The target is antibiotic biosynthesis monooxygenase.

Target sequence: MIARMWRGPVRKAQKQAYIEYLKETGLSDYAHTSGNRGVWLLCQDKGAEVEFTTLTLWDSIESIKAFAGEDYERARYYPRDREFLTRFDPKVEHFEVVEVAPR

Starting nanobody, numbered sequentially: DVQLVESGGGLVQPGGSLRLSCAASGFTFSRTDMGWFRQAPGKEREFIGAIFAPSGHTYYEVSEKGRFTISRDNSKNTLYLQMNSLRPEDTAVYYCAAPDPDSNDGLFVYWGQGTLVTVSS

Modelled complex:
Amino acid sequence: MIARMWRGPVRKAQKQAYIEYLKETGLSDYAHTSGNRGVWLLCQDKGAEVEFTTLTLWDSIESIKAFAGEDYERARYYPRDREFLTRFDPKVEHFEVVEVAPR
Amino acid sequence: DVQLVESGGGLVQPGGSLRLSCAASGFTFSRTDMGWFRQAPGKEREFIGAIFAPSGHTYYEVSEKGRFTISRDNSKNTLYLQMNSLRPEDTAVYYCAAPDPDSNDGLFVYWGQGTLVTVSS
């Protein structure tokens, strides 16, 4: 199982609007994509900005390629991201999931 | 070469319906997000909505109140816009758009020539 991690900051005043936008775009797109096993939407207060993280879980690199294309490390953005994001990283990080400890 | 060709525009009465088509070529359509835009005379181009790939999930701007539906047929490489309950305010040139297929993100960079929709009694 592979984790895919994306980060993007928005202005603090736009925090709630961006959450609602992500629910209608990225979070829904992930949920309807075959091979996705879930997503955590995280945020961290950075003062003037809030930095969002999507940590998505996938069956395999092949299922990520079906979502993100053959160059799967490239970040994928949505139509109104330019209204919110103050930074656009071109690539995202991937991790092998070694262990998920039960709670 | 990415090519997008809209069709199905024309004159329609208020309250009518119209389905626009966008024929796509030069890329793997089934793996590429697609969008619809319109531009009314003297106005800026307005985003209508998008359909994501491969999920098929749709996103709409709030202003259309569920009158418009975006769909796609991957076997025909065709994007559709179903427009219902048309009003004179819907008069515009309608464009389909695609992102760079290699990145497949919401940064639309390829555009069709447009198809004119006129809503008038």

All structures and binding outcomes here are computed, not measured.

## Design 1

Q: Do methionine in place of Phe52 and tyrosine in place of Gly106 give better affinity than the starting nanobody has?

A: No, predicted affinity is about equal. In CDR2, methionine keeps target Tyr78 and Pro79 but trades Thr25 and Asp29 for Arg76. In CDR3, tyrosine replaces a backbone hydrogen bond to target Tyr77 with packing along residues 77 to 79. The binder shifts, and gains may offset losses. The start remains the parent, the best design so far.

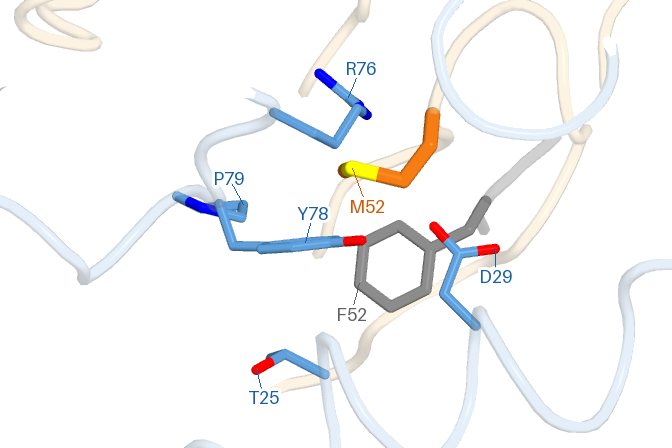
Methionine in place of Phe52 near target Tyr78 and Pro79, with the old side chain gray, the new orange and target residues blue. In every panel, a dashed line is a polar contact in that particular model; a bond that most other predictions lack is treated as absent in the text.

## Design 2

Q: Weaker or stronger: the binder with glutamine in place of Asp33 and lysine in place of Ser103?

A: Stronger, by prediction, and this becomes the parent. CDR1 position 33 exchanges a salt bridge with target Arg76 for a hydrogen bond to the Tyr77 backbone, while CDR3 position 103 still only grazes the target. Binder Asn104 gains hydrogen bonds to the target backbone at Ala68 and Tyr77, perhaps outweighing contacts lost nearby. Neither edit can be credited alone.

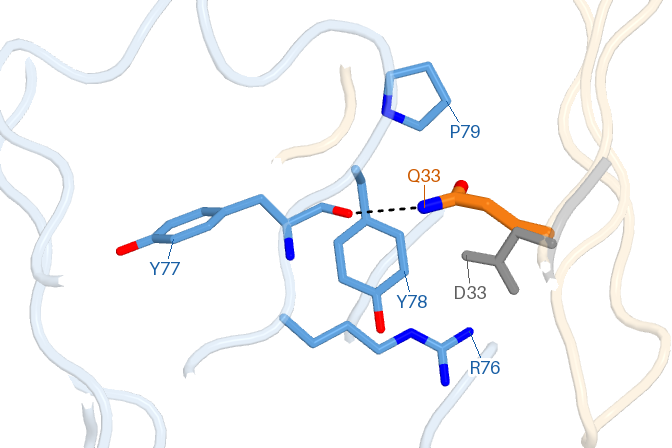
Glutamine in place of Asp33, beside target Arg76 and Tyr77.

## Design 3

Q: Suppose we introduce tryptophan in place of Gln33, tyrosine in place of Ala50 and valine in place of Asn104. What happens to binding?

A: It is predicted to weaken greatly, with no reliable bound structure. The side chains that bonded to the target backbone at Tyr77 and Ala68 are gone, and tyrosine in CDR2 may crowd target Pro79, which alanine only brushed.

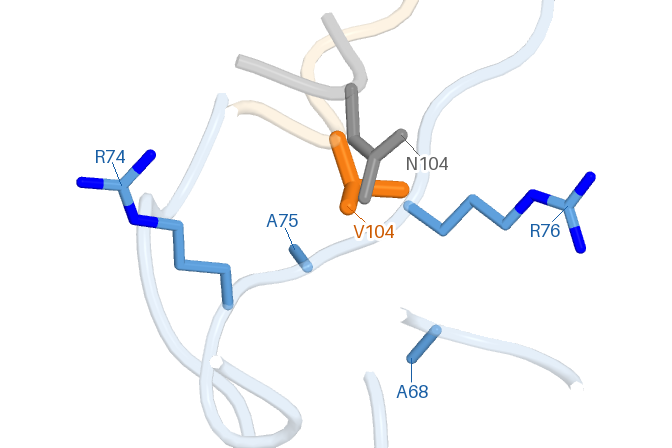
Valine in place of Asn104, beside target Ala68 and Arg76.

## Design 4

Q: I only have budget for variants that improve binding. Does isoleucine in place of Phe52 qualify?

A: It doesn't; predicted binding drops sharply, and the binder's placement is uncertain. Phenylalanine lies against target Thr25, Asp29, Tyr78 and Pro79, a surface that shorter, branched isoleucine probably cannot span.

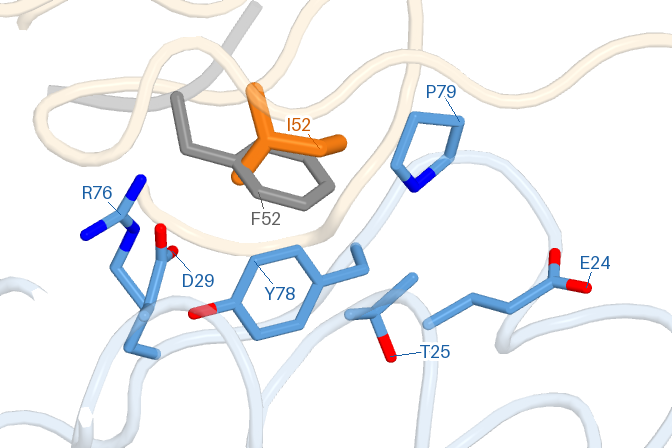
Isoleucine in place of Phe52, beside target Asp29, Tyr78 and Pro79.

## Design 5

Q: Does isoleucine in place of Pro54 damage binding?

A: It does; predicted binding suffers badly, and no dependable complex emerges. Proline rests against target Ala66, and its ring restricts the backbone, which may hold CDR2 in shape.

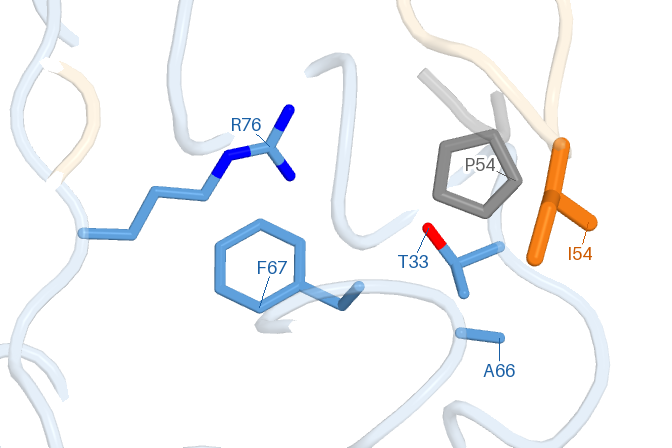
Isoleucine in place of Pro54, beside target Ala66 and Phe67.

## Design 6

Q: Do arginine in place of Tyr59 and leucine in place of Phe108 give better affinity than the parent has?

A: No, predicted affinity is far poorer, with no trustworthy binding geometry. In the parent, CDR2's Tyr59 meets target Tyr21, Glu24, Thr25 and Arg80, while CDR3's Phe108 meets target Pro79. Losing either aromatic ring could be responsible.

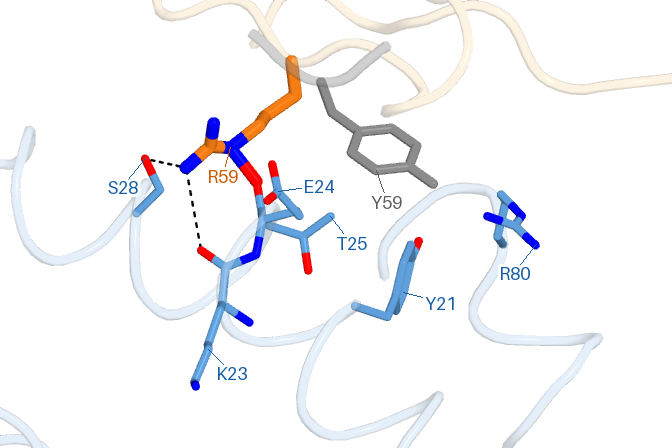
Arginine in place of Tyr59, beside target Tyr21 and Arg80.

## Design 7

Q: Weaker or stronger: the binder with asparagine in place of Ser55?

A: Much weaker, in a prediction that cannot place the binder reliably. This CDR2 serine hydrogen-bonds to target Asp29 and touches His32. Asparagine is also polar, but may be too long to preserve that geometry.

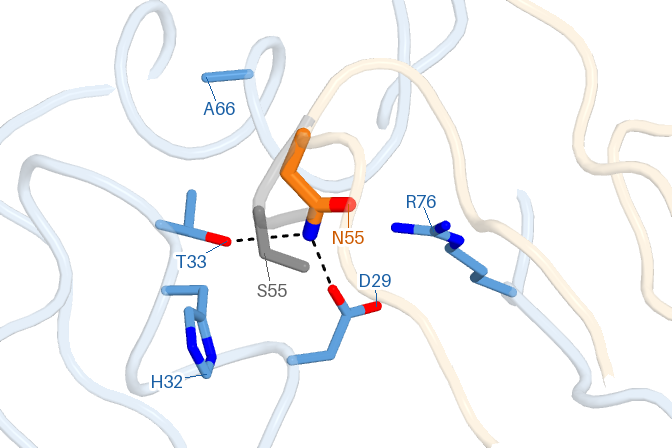
Asparagine in place of Ser55, beside target Asp29 and His32.

## Design 8

Q: Suppose we put methionine in place of Pro99. What happens to binding?

A: It is expected to improve, and the edit joins the parent. This CDR3 proline has no steady target contact, whereas methionine reaches target Pro79, plausibly adding hydrophobic packing. Binder Pro54 and His57 also gain contact with target Phe67 and His32, respectively, though the bond to target Ala68 goes.

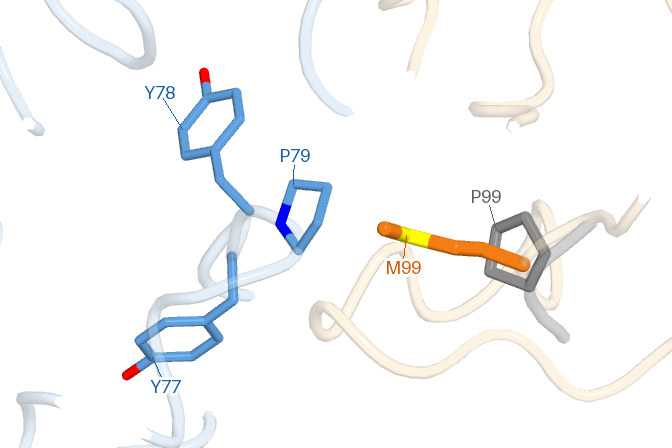
Methionine in place of Pro99, beside target Pro79.

## Design 9

Q: My budget covers only improvements. Does phenylalanine in place of Pro54 qualify?

A: It doesn't; predicted binding goes down. Despite its size, phenylalanine only skims target Ala66 and Phe67, where proline sat closely. Binder Ala53 loses its backbone hydrogen bond to target Arg76, suggesting a disturbed loop.

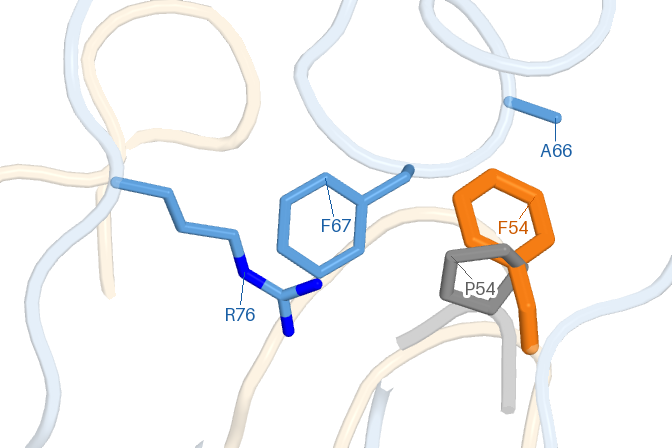
Phenylalanine in place of Pro54, beside target Ala66, Phe67 and Arg76.

## Design 10

Q: Do isoleucine in place of Phe52 and aspartate in place of Pro54 damage binding?

A: They do; modelled binding suffers severely and the binder shifts. Of phenylalanine's target partners, isoleucine keeps only Tyr78. Aspartate hardly reaches the target, and its charge probably suits that nonpolar patch poorly.

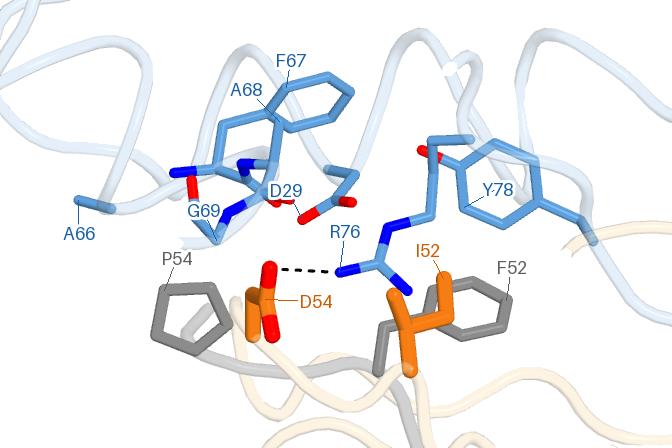
Isoleucine in place of Phe52 and aspartate in place of Pro54, beside target Tyr78 and Ala66.

## Design 11

Q: Does arginine in place of Tyr59, on its own, give better affinity than the parent has?

A: No, computed affinity is far poorer, and no credible complex results. Arginine gives up the ring's broad packing and may be repelled by target Arg80, to which tyrosine hydrogen-bonds.

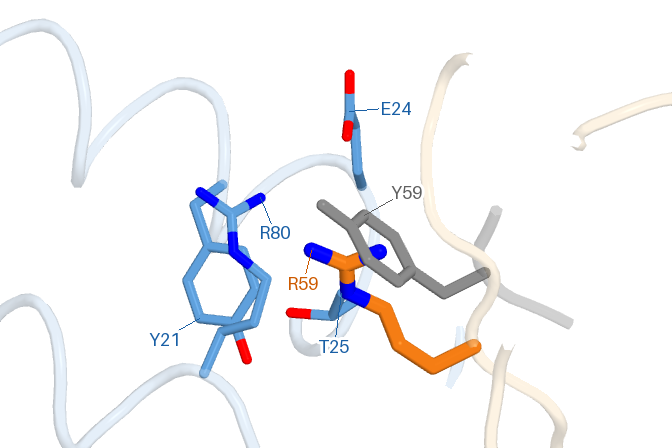
Arginine in place of Tyr59, beside target Glu24, Thr25 and Arg80.

## Design 12

Q: Weaker or stronger: the binder with phenylalanine in place of Gly106?

A: Weaker, as modelled. The ring lies on target Tyr78 and Pro79, but the backbone bond to Tyr77 disappears. Binder Met99 loses target Pro79, and framework Glu61 loses its salt bridge to target Arg80. Since design 1 tolerates tyrosine here, the cost of a ring may depend on its neighbors.

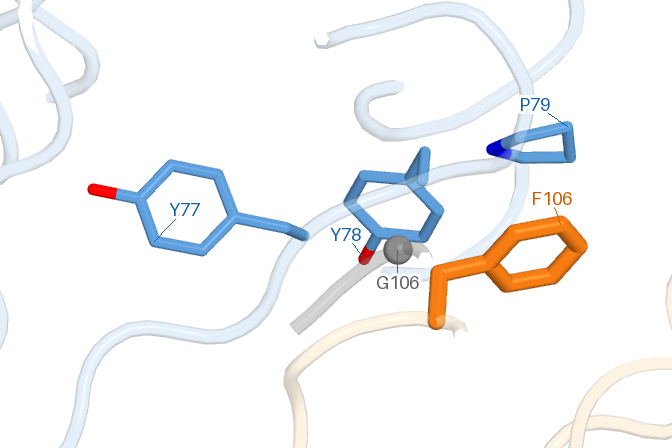
Phenylalanine in place of Gly106, beside target Tyr77, Tyr78 and Pro79.

## Design 13

Q: Suppose we introduce methionine in place of Asp105 and asparagine in place of Gly106. What happens to binding?

A: It is predicted to weaken. Methionine touches target Arg74, Ala75 and Tyr77, and asparagine touches target Tyr77 and Phe88. However, CDR3 loses its backbone hydrogen bonds to target Tyr77 and Arg82, which the new contacts apparently cannot replace.

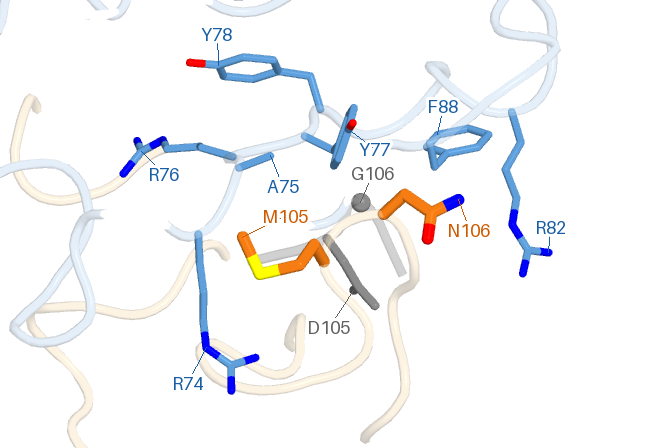
Methionine in place of Asp105 and asparagine in place of Gly106, beside target Tyr77 and Arg82.

## Design 14

Q: I can only afford variants that bind better. Does leucine in place of Pro54 qualify?

A: It doesn't; predicted binding falls steeply. Leucine still meets target Ala66 and Phe67, but other CDR2 residues lose their hold on target Glu24, Arg76 and Pro79. Proline's value therefore seems to lie in shaping the loop.

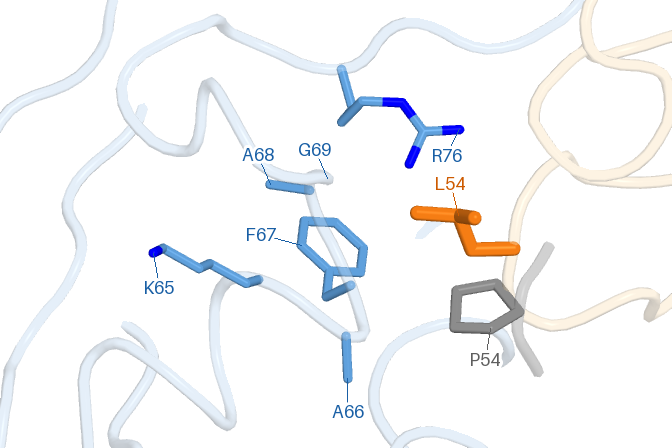
Leucine in place of Pro54, beside target Ala66 and Phe67.

## Design 15

Q: Does threonine in place of Tyr59 damage binding?

A: It does; computed binding suffers greatly. Threonine keeps only target Thr25, and binder His57 loses its bond to the target's Glu24 backbone. A hydroxyl seems insufficient without the ring's reach and surface.

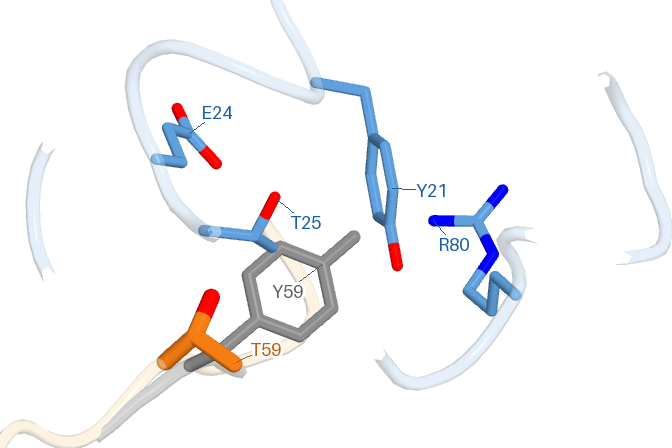
Threonine in place of Tyr59, beside target Thr25 and Arg80.

## Design 16

Q: Do valine in place of Ala53, serine in place of Asp102 and aspartate in place of Asn104 give better affinity than the parent has?

A: Yes, predicted affinity is better, and all three edits are kept. Val53 and Ser102 preserve backbone hydrogen bonds to target Arg76 and Arg74, respectively. Asp104 retains its backbone bond to target Tyr77, settles against both arginines and forms a salt bridge with Arg76. That charge pairing is a plausible cause, though no design isolates it.

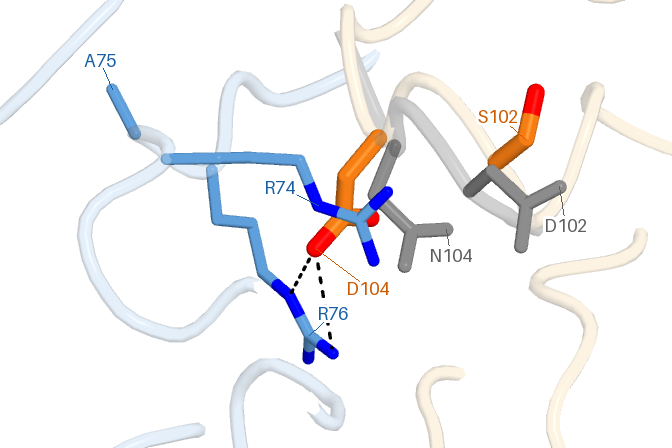
Aspartate in place of Asn104 and serine in place of Asp102, beside target Arg74 and Arg76.

## What the target wants

Design 16 is the best overall, with far better predicted binding than the start. It carries Gln33, Val53, Met99, Ser102, Lys103 and Asp104.

Final sequence: DVQLVESGGGLVQPGGSLRLSCAASGFTFSRTQMGWFRQAPGKEREFIGAIFVPSGHTYYEVSEKGRFTISRDNSKNTLYLQMNSLRPEDTAVYYCAAMDPSKDDGLFVYWGQGTLVTVSS

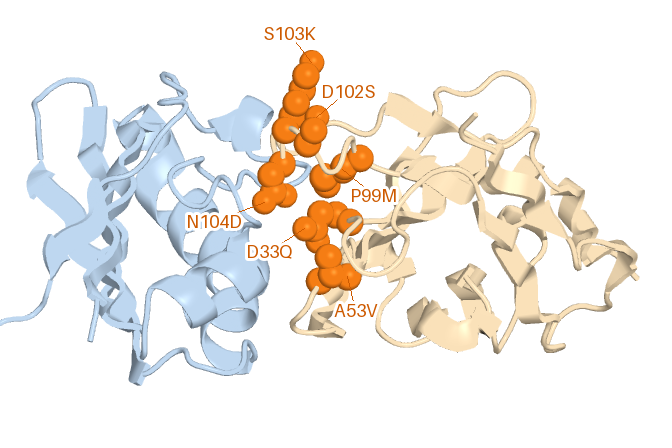
The final complex, with the target pale blue, the binder pale orange and side chains that differ from the start as orange spheres.

In the binder's CDR2, the predictions favor aromatic rings at 52 and 59 for broad packing, proline at 54, probably for loop shape, and a small serine at 55 to hydrogen-bond with target Asp29. In CDR3, they favor hydrophobic methionine at 99 against target Pro79, and backbone pairing from positions 104 and 106 to target Tyr77. Glutamine at 33 and an acidic side chain at 104, facing target Arg76, are favored in combination with their accompanying edits.

The predictions argue against isoleucine at binder position 52, replacing Pro54, asparagine at 55, and arginine or threonine at 59. Larger residues at 106 bring no predicted gain in any combination tried, adding packing at the expense of backbone hydrogen bonds.